Target, DUF3368 domain-containing protein: MTSKEPVSLVIDTGPLSHLAKAGWLSVLRSVAGGRTVVMTAEVEAELHEGLHRYPHLQQVLEARWIRTEELRSTAELTSFADFAARLVVGTRNVGEASVLAYAAVHDCVAVVDDGAARKAAHDFDVKQRGTLGLLCEAIREGLLTVDVVSDIADHLLESEYRLPFGPGNFRAWARENGLVPPDR

Starting minibinder: DEQKQDLIYQFESIQILSMLIDEKIKELLAGPGIDMDAVQLIIDMLPELGKKIDKFMKDLADYLAS

In silico complex, binder last:
Amino acid sequence: MTSKEPVSLVIDTGPLSHLAKAGWLSVLRSVAGGRTVVMTAEVEAELHEGLHRYPHLQQVLEARWIRTEELRSTAELTSFADFAARLVVGTRNVGEASVLAYAAVHDCVAVVDDGAARKAAHDFDVKQRGTLGLLCEAIREGLLTVDVVSDIADHLLESEYRLPFGPGNFRAWARENGLVPPDR
Amino acid sequence: DEQKQDLIYQFESIQILSMLIDEKIKELLAGPGIDMDAVQLIIDMLPELGKKIDKFMKDLADYLAS
């Protein structure tokens, strides 16, 4: 018998911000499917720094069900150095590097949207999903319906999040790309 | 060249881990007492830095010989 902590879903600043802005932050509780929703201390710091300009970030900071984790162990800090070397430019992308380091050490899924971060995750065999991919996975697992995700996508588009389809077109796009089951 | 880019990333990783160790040392020295958890973390991080340096030196030598 193995006794271990619940599997985590560790989420970068971008996905948290965009879901909050769209009014859909709480959907992460459903998408997590029993996993603990986690952000790193570095992501939390980025949210605080952005708060005066982007008041919607307060929703994330007030969500008591999102756990903040610090990178404390030798393994986490060593891994952070590897990801930061690839991703950090000045003060930018520190959150992403911390999210990937956490995911690498804890063998959990990282939610990141940025292409460089997704490539770095792939190079280090870190499990990752983009925001849209996470929602599609939730449909396949029966945690969300196509109709609910279609509404989420429309609200993301209304809040200026970029998607590879226009308003009302999630279902057609997802089927065309094999990301959800065909509808009869 | 992928080999050259990998060497650059390794060097940057060494610099970053060194900076993290330096930050922990500064934190330790700023307090009036001795934080033994901080001492142990620093002690544990130094071998990891050494491993990165060893790998970099080996890969650099291989690159220069090619």
């Amino acid at each position: 018998m193995t006794s271990k902590e619940p599997v985590s879903l560790v989420i970068d600043t971008g996905p948290l911000s965009h879901l909050a802005k769209a009014g859909w932050l709480s959907v992460l509780r459903s998408v997590a499917g029993g996993r603990t929703v986690v952000m790193t201390a570095e992501v939390e710091a980025e949210l605080h720094e952005g708060l005066h300009r982007y008041p919607h970030l307060q929703q994330v900071l007030e969500a008591r069900w999102i756990r903040t984790e610090e990178l404390r162990s030798t393994a986490e800090l060593t891994s952070f150095a590897d990801f930061a070397a690839r991703l950090v430019v000045g003060t930018r992308n520190v959150g992403e590097a911390s999210v990937l380091a956490y995911a690498a050490v804890h063998d959990c899924v990282a939610v990141v949207d940025d292409g460089a971060a997704r490539k770095a995750a792939h190079d280090f065999d870190v499990k990752q999903r983009g925001t849209l991919g996470l929602l599609c996975e939730a449909i396949r697992e029966g945690l969300l319906t196509v109709d609910v995700v279609s509404d989420i996508a429309d609200h993301l588009l209304e809040s200026e999040y970029r998607l590879p389809f226009g308003p009302g077109n999630f279902r057609a796009w997802a089927r065309e790309n094999g990301l959800v089951p065909p509808d009869r | 060249d992928e080999q050259k880019q990998d060497l650059i990333y390794q060097f940057e990783s060494i610099q970053i881990l060194s900076m993290l160790i330096d930050e922990k040392i500064k934190e330790l020295l700023a307090g009036p007492g001795i934080d033994m958890d901080a001492v142990q973390l620093i002690i544990d991080m130094l071998p990891e830095l050494g491993k990165k340096i060893d790998k970099f030196m080996k890969d650099l030598a291989d690159y220069l010989a090619s």

All structures here are computed rather than measured, so every effect on binding is a prediction.

## Design 1: K52->R

Would K52->R, in the binder's second helix, hurt its grip on the target?

Result: No, predicted binding holds steady. Arginine keeps the positive charge and forms the same salt bridge to target D82 as lysine. Binder L17 and E48 also gain contact with target T78, to no clear benefit, so K52 stays.

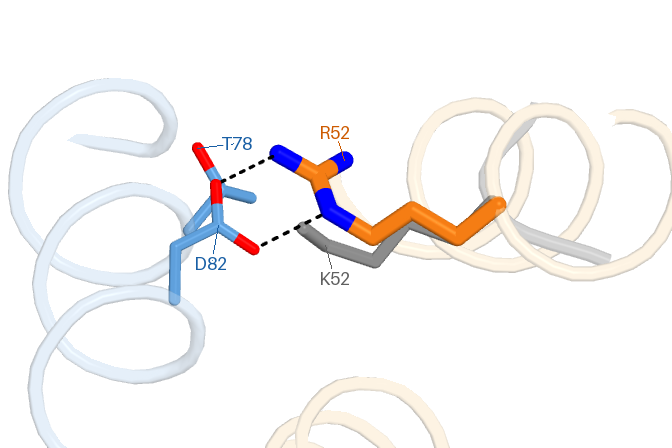
K52->R near target T78 and D82, with the old side chain gray, the new one orange and target residues blue. In every panel, a dashed line is a polar contact in that particular model; the description keeps to bonds found in a majority of the models.

## Design 2: L20->M

True or false: L20->M, in the binder's first helix, would boost affinity.

Result: False; predicted affinity stays level. Leucine only grazes target L77 and F80, whereas the longer methionine rests against both. The fuller hydrophobic contact brings no evident gain, and L20 stays.

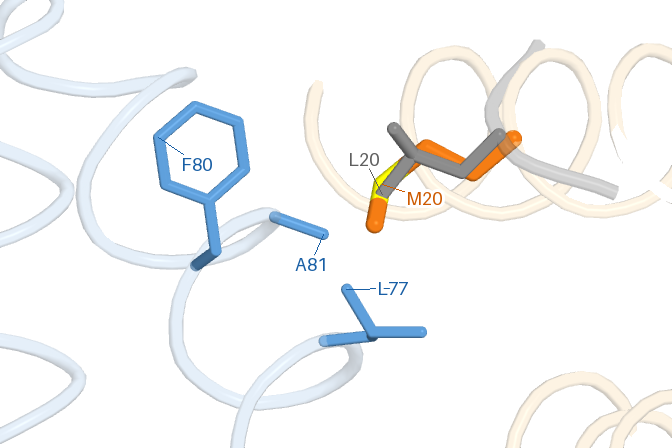
L20->M with target L77, F80 and A81.

## Design 3: S13->E

Would you keep or drop S13->E, in the binder's first helix?

Result: Drop it; modelled binding suffers. Serine hydrogen-bonds to target D82, while glutamate puts a negative charge against that aspartate. The repulsion and lost hydrogen bond probably outweigh a new salt bridge to target R86.

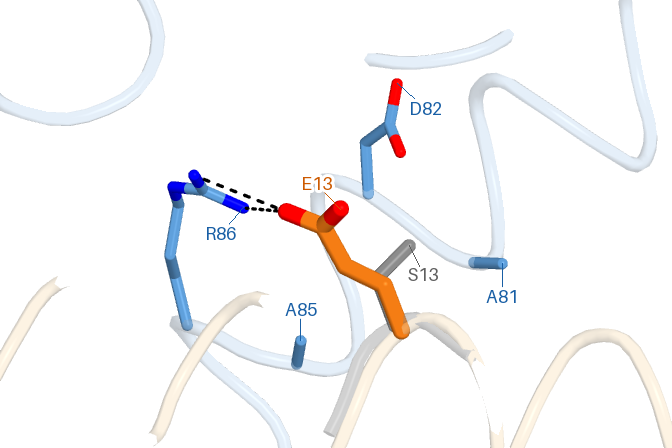
S13->E with target A81, D82, A85 and R86.

## Design 4: L17->N

If L17->N were made in the binder's first helix, would binding suffer?

Result: Yes, it is predicted to suffer greatly. Leucine lightly brushes target L77, T78 and A81; with asparagine, the binder cannot be placed reliably, so its contacts are unknown. A polar residue that favors helices less may unsettle this hydrophobic region or the binder's fold. L17 stays.

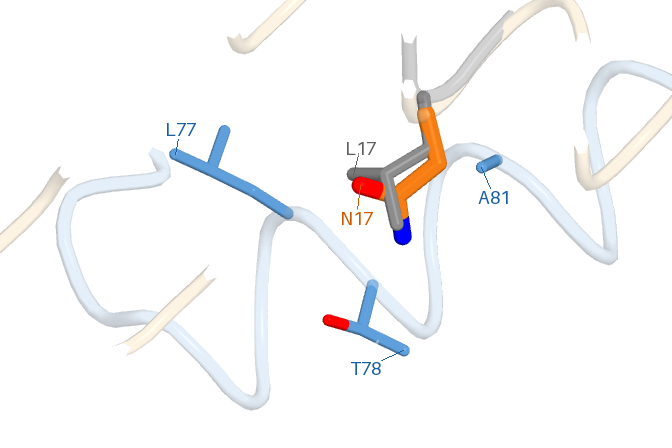
L17->N with target L77, T78 and A81.

## Design 5: Y9->I

Does Y9->I, in the binder's first helix, hold the target more firmly than the parent sequence does?

Result: No, far less firmly in the model. Tyrosine lies against target R86. Isoleucine meets target A85 instead, while binder L41 picks up target S73. A broad aromatic ring probably suits the arginine better than a short, branched chain. Y9 stays.

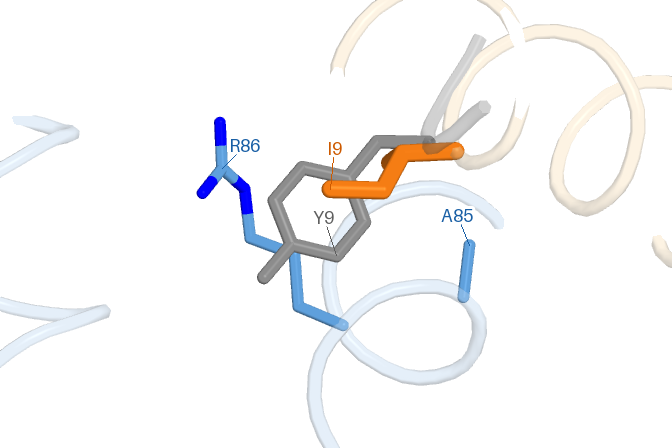
Y9->I with target A85 and R86.

## Design 6: K52->E

Would K52->E, in the second helix, loosen the binder's grip?

Result: Yes, predicted binding weakens sharply. The salt bridge to target D82 gives way to two neighboring negative charges. Since arginine is tolerated here, positive charge seems to be what matters. K52 stays.

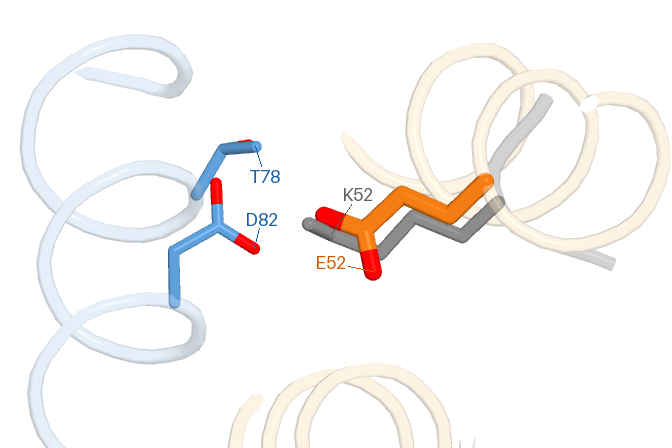
K52->E with target T78 and D82.

## Design 7: Y9->V

True or false: Y9->V would raise the binder's affinity.

Result: False; computed affinity falls steeply. Valine touches target A85 and retains contact with R86, while binder E12 loses target A85 and binder L41 gains target S73. Merely reaching R86 is apparently insufficient: both replacements at this position suggest a need for tyrosine's size or ring. Y9 stays.

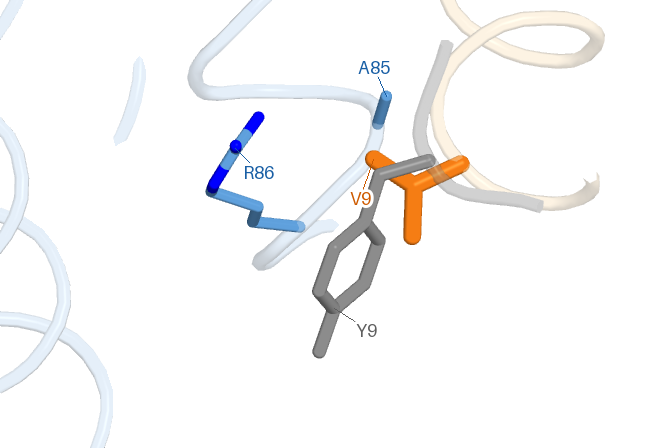
Y9->V with target A85 and R86.

## Design 8: E12->R

Would you keep or drop E12->R, in the binder's first helix?

Result: Keep it; predicted binding improves. Like glutamate, arginine rests on target A85, but it also hydrogen-bonds to that residue's backbone. Arginine can donate to a backbone carbonyl, as glutamate's charged side chain cannot, which plausibly explains the gain. The parent sequence now carries R12.

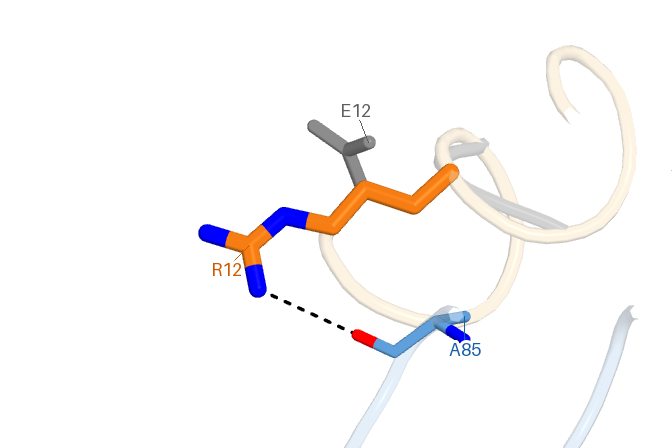
E12->R with target A85.

## Design 9: K26->E

If K26->E were made in the binder's first helix, would binding suffer?

Result: No, it is expected to hold steady. Neither side chain makes lasting contact with the target, which is probably why this charge reversal is tolerated. The parent sequence retains K26.

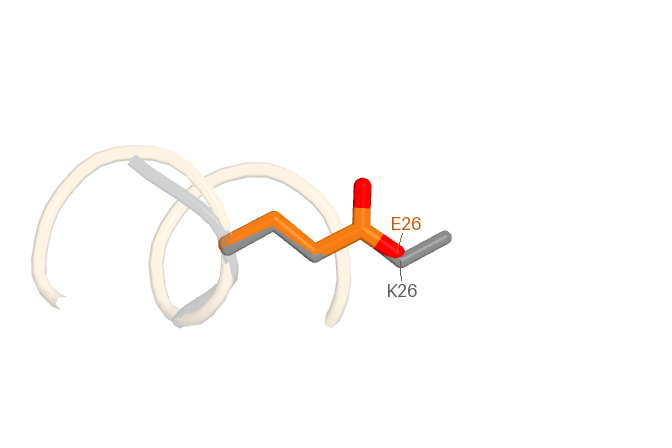
K26->E, with no target residue close enough to draw.

## Design 10: Q15->M

Does Q15->M, in the binder's first helix, leave the target bound more firmly than the parent sequence does?

Result: No, about as firmly, by prediction. Neither glutamine nor methionine consistently reaches the target, so the added hydrophobic surface seems to have no partner. Q15 stays.

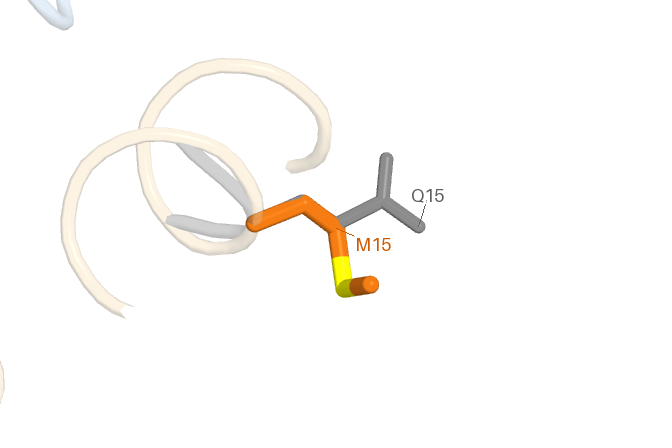
Q15->M, with no target residue near enough to show.

## Design 11: P47->T

Would P47->T, in the second helix, hurt the binder's grip?

Result: No, it improves predicted binding. The contacts do not explain this: neither residue steadily touches the target, and a salt bridge between binder D6 and target R86 is lost. Proline lacks the backbone NH used in helical hydrogen bonds, so threonine may let the helix settle more favorably. T47 joins R12 in the parent sequence.

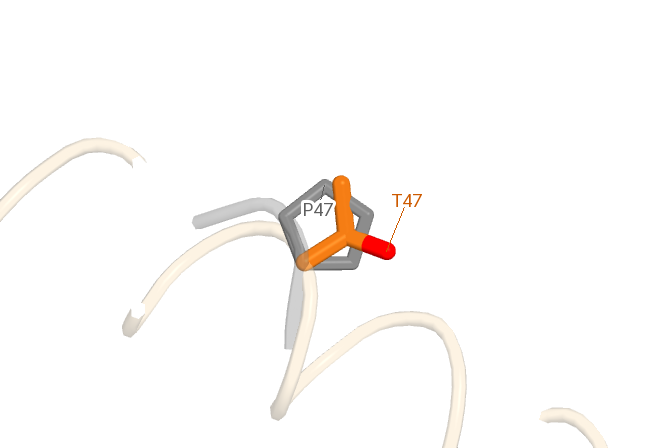
P47->T, with no target residue within drawing range.

## Design 12: L20->I

True or false: L20->I would boost the binder's affinity.

Result: False; modelled affinity stays level. In the current parent sequence, leucine sits against target L77. Isoleucine touches target F80 as well, and binder M45 gains target T74. As with methionine at position 20, extra contact yields no clear advantage, so L20 stays.

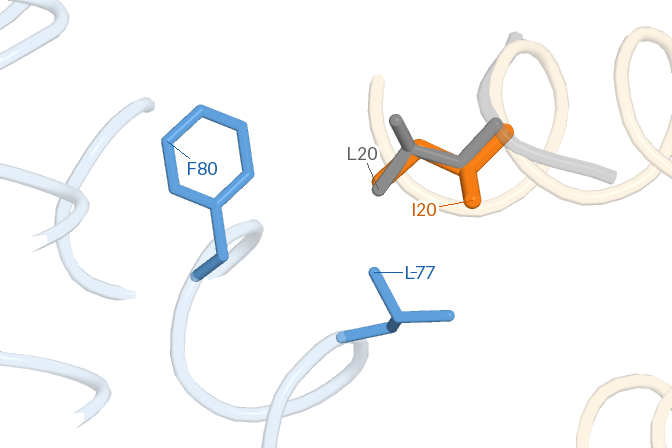
L20->I with target L77 and F80.

## Design 13: D44->N

Would you keep or drop D44->N, in the binder's second helix?

Result: Either way; predicted binding hardly shifts. Aspartate and its neutral counterpart both lean on target T74, suggesting that this contact does not depend on charge. The parent sequence retains D44.

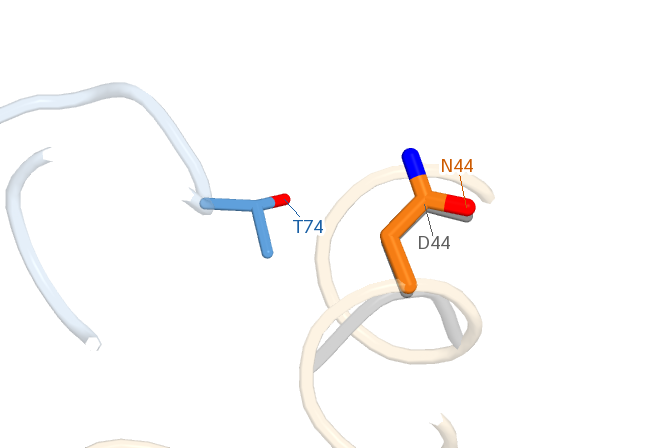
D44->N with target T74.

## Design 14: S13->I

If the binder carried S13->I, would binding suffer?

Result: Yes, computed binding weakens. Isoleucine presses against target A81, D82 and A85, and binder R12 gains a hydrogen bond to the backbone of target V88. However, serine's hydrogen bond to D82 disappears, as it does with glutamate, and that loss is the likely cost. S13 stays.

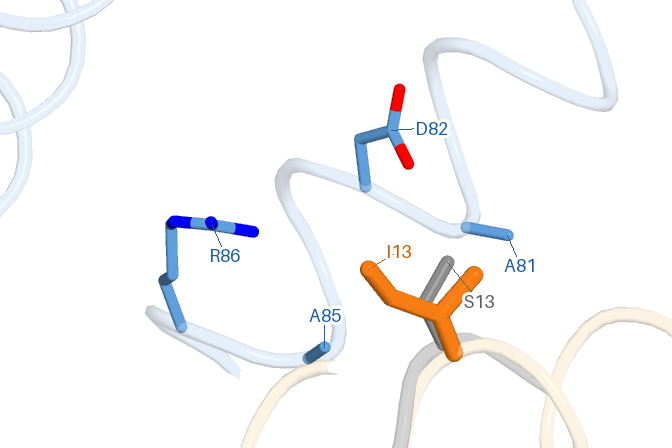
S13->I with target A81, D82, A85 and R86.

## Design 15: I16->F

Does I16->F, in the binder's first helix, grip the target more firmly than the parent sequence does?

Result: No, the predicted grip is about the same. Both residues cover target A81, A84 and A85, and phenylalanine extends to V88. Binder R12 also hydrogen-bonds to the V88 backbone, while binder L20 and L41 gain target F80 and L77, respectively. Isoleucine may already cover this alanine patch adequately, and I16 stays.

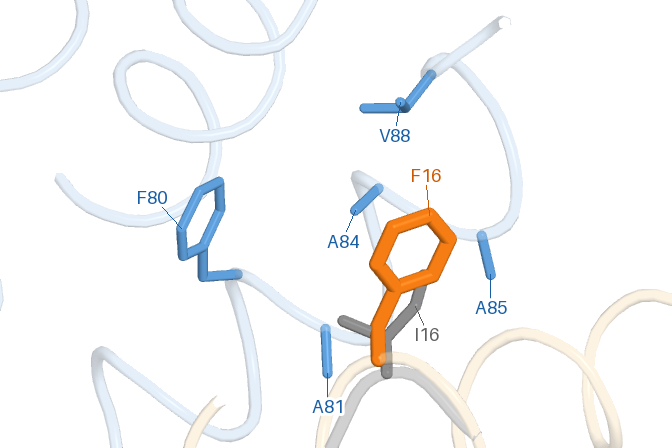
I16->F with target F80, A81, A84, A85 and V88.

## What the target wants

The best design combines E12->R/P47->T and is predicted to bind far better than the start, with a confidently modelled interface.

Final sequence: DEQKQDLIYQFRSIQILSMLIDEKIKELLAGPGIDMDAVQLIIDMLTELGKKIDKFMKDLADYLAS

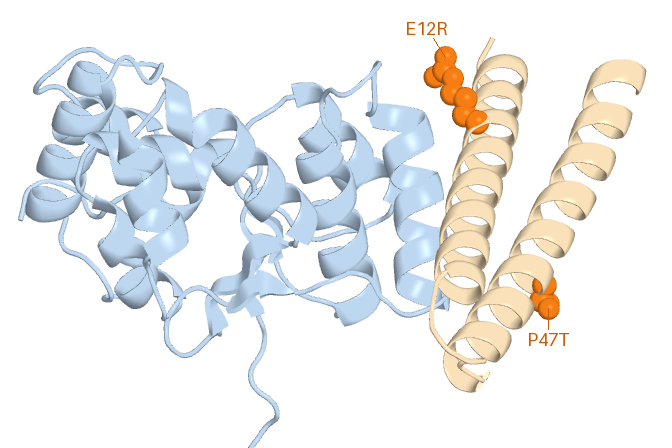
The final complex, with the target pale blue, the binder pale orange and the side chains from E12->R/P47->T as orange spheres.

The predictions favor a binder that follows the target's helical surface from T74 to R86. At target D82, they favor a small hydrogen-bonding serine at binder position 13 and a positive lysine or arginine at 52. Further along, they prefer binder Y9 against target R86 and binder R12 bonding to the backbone of target A85.

Nonpolar contact comes from binder I16 on the target's alanine patch and binder L20 and M45 on target L77, while binder L41 and D44 meet target T74. Phenylalanine at binder position 16, methionine or isoleucine at 20, and asparagine at 44 are predicted to serve about equally well. Away from the interface, threonine is favored over proline at 47.

The predictions argue against acidic residues facing target D82, isoleucine at binder position 13, short branched side chains at 9, and asparagine in place of binder L17, however slight that leucine's contact looks.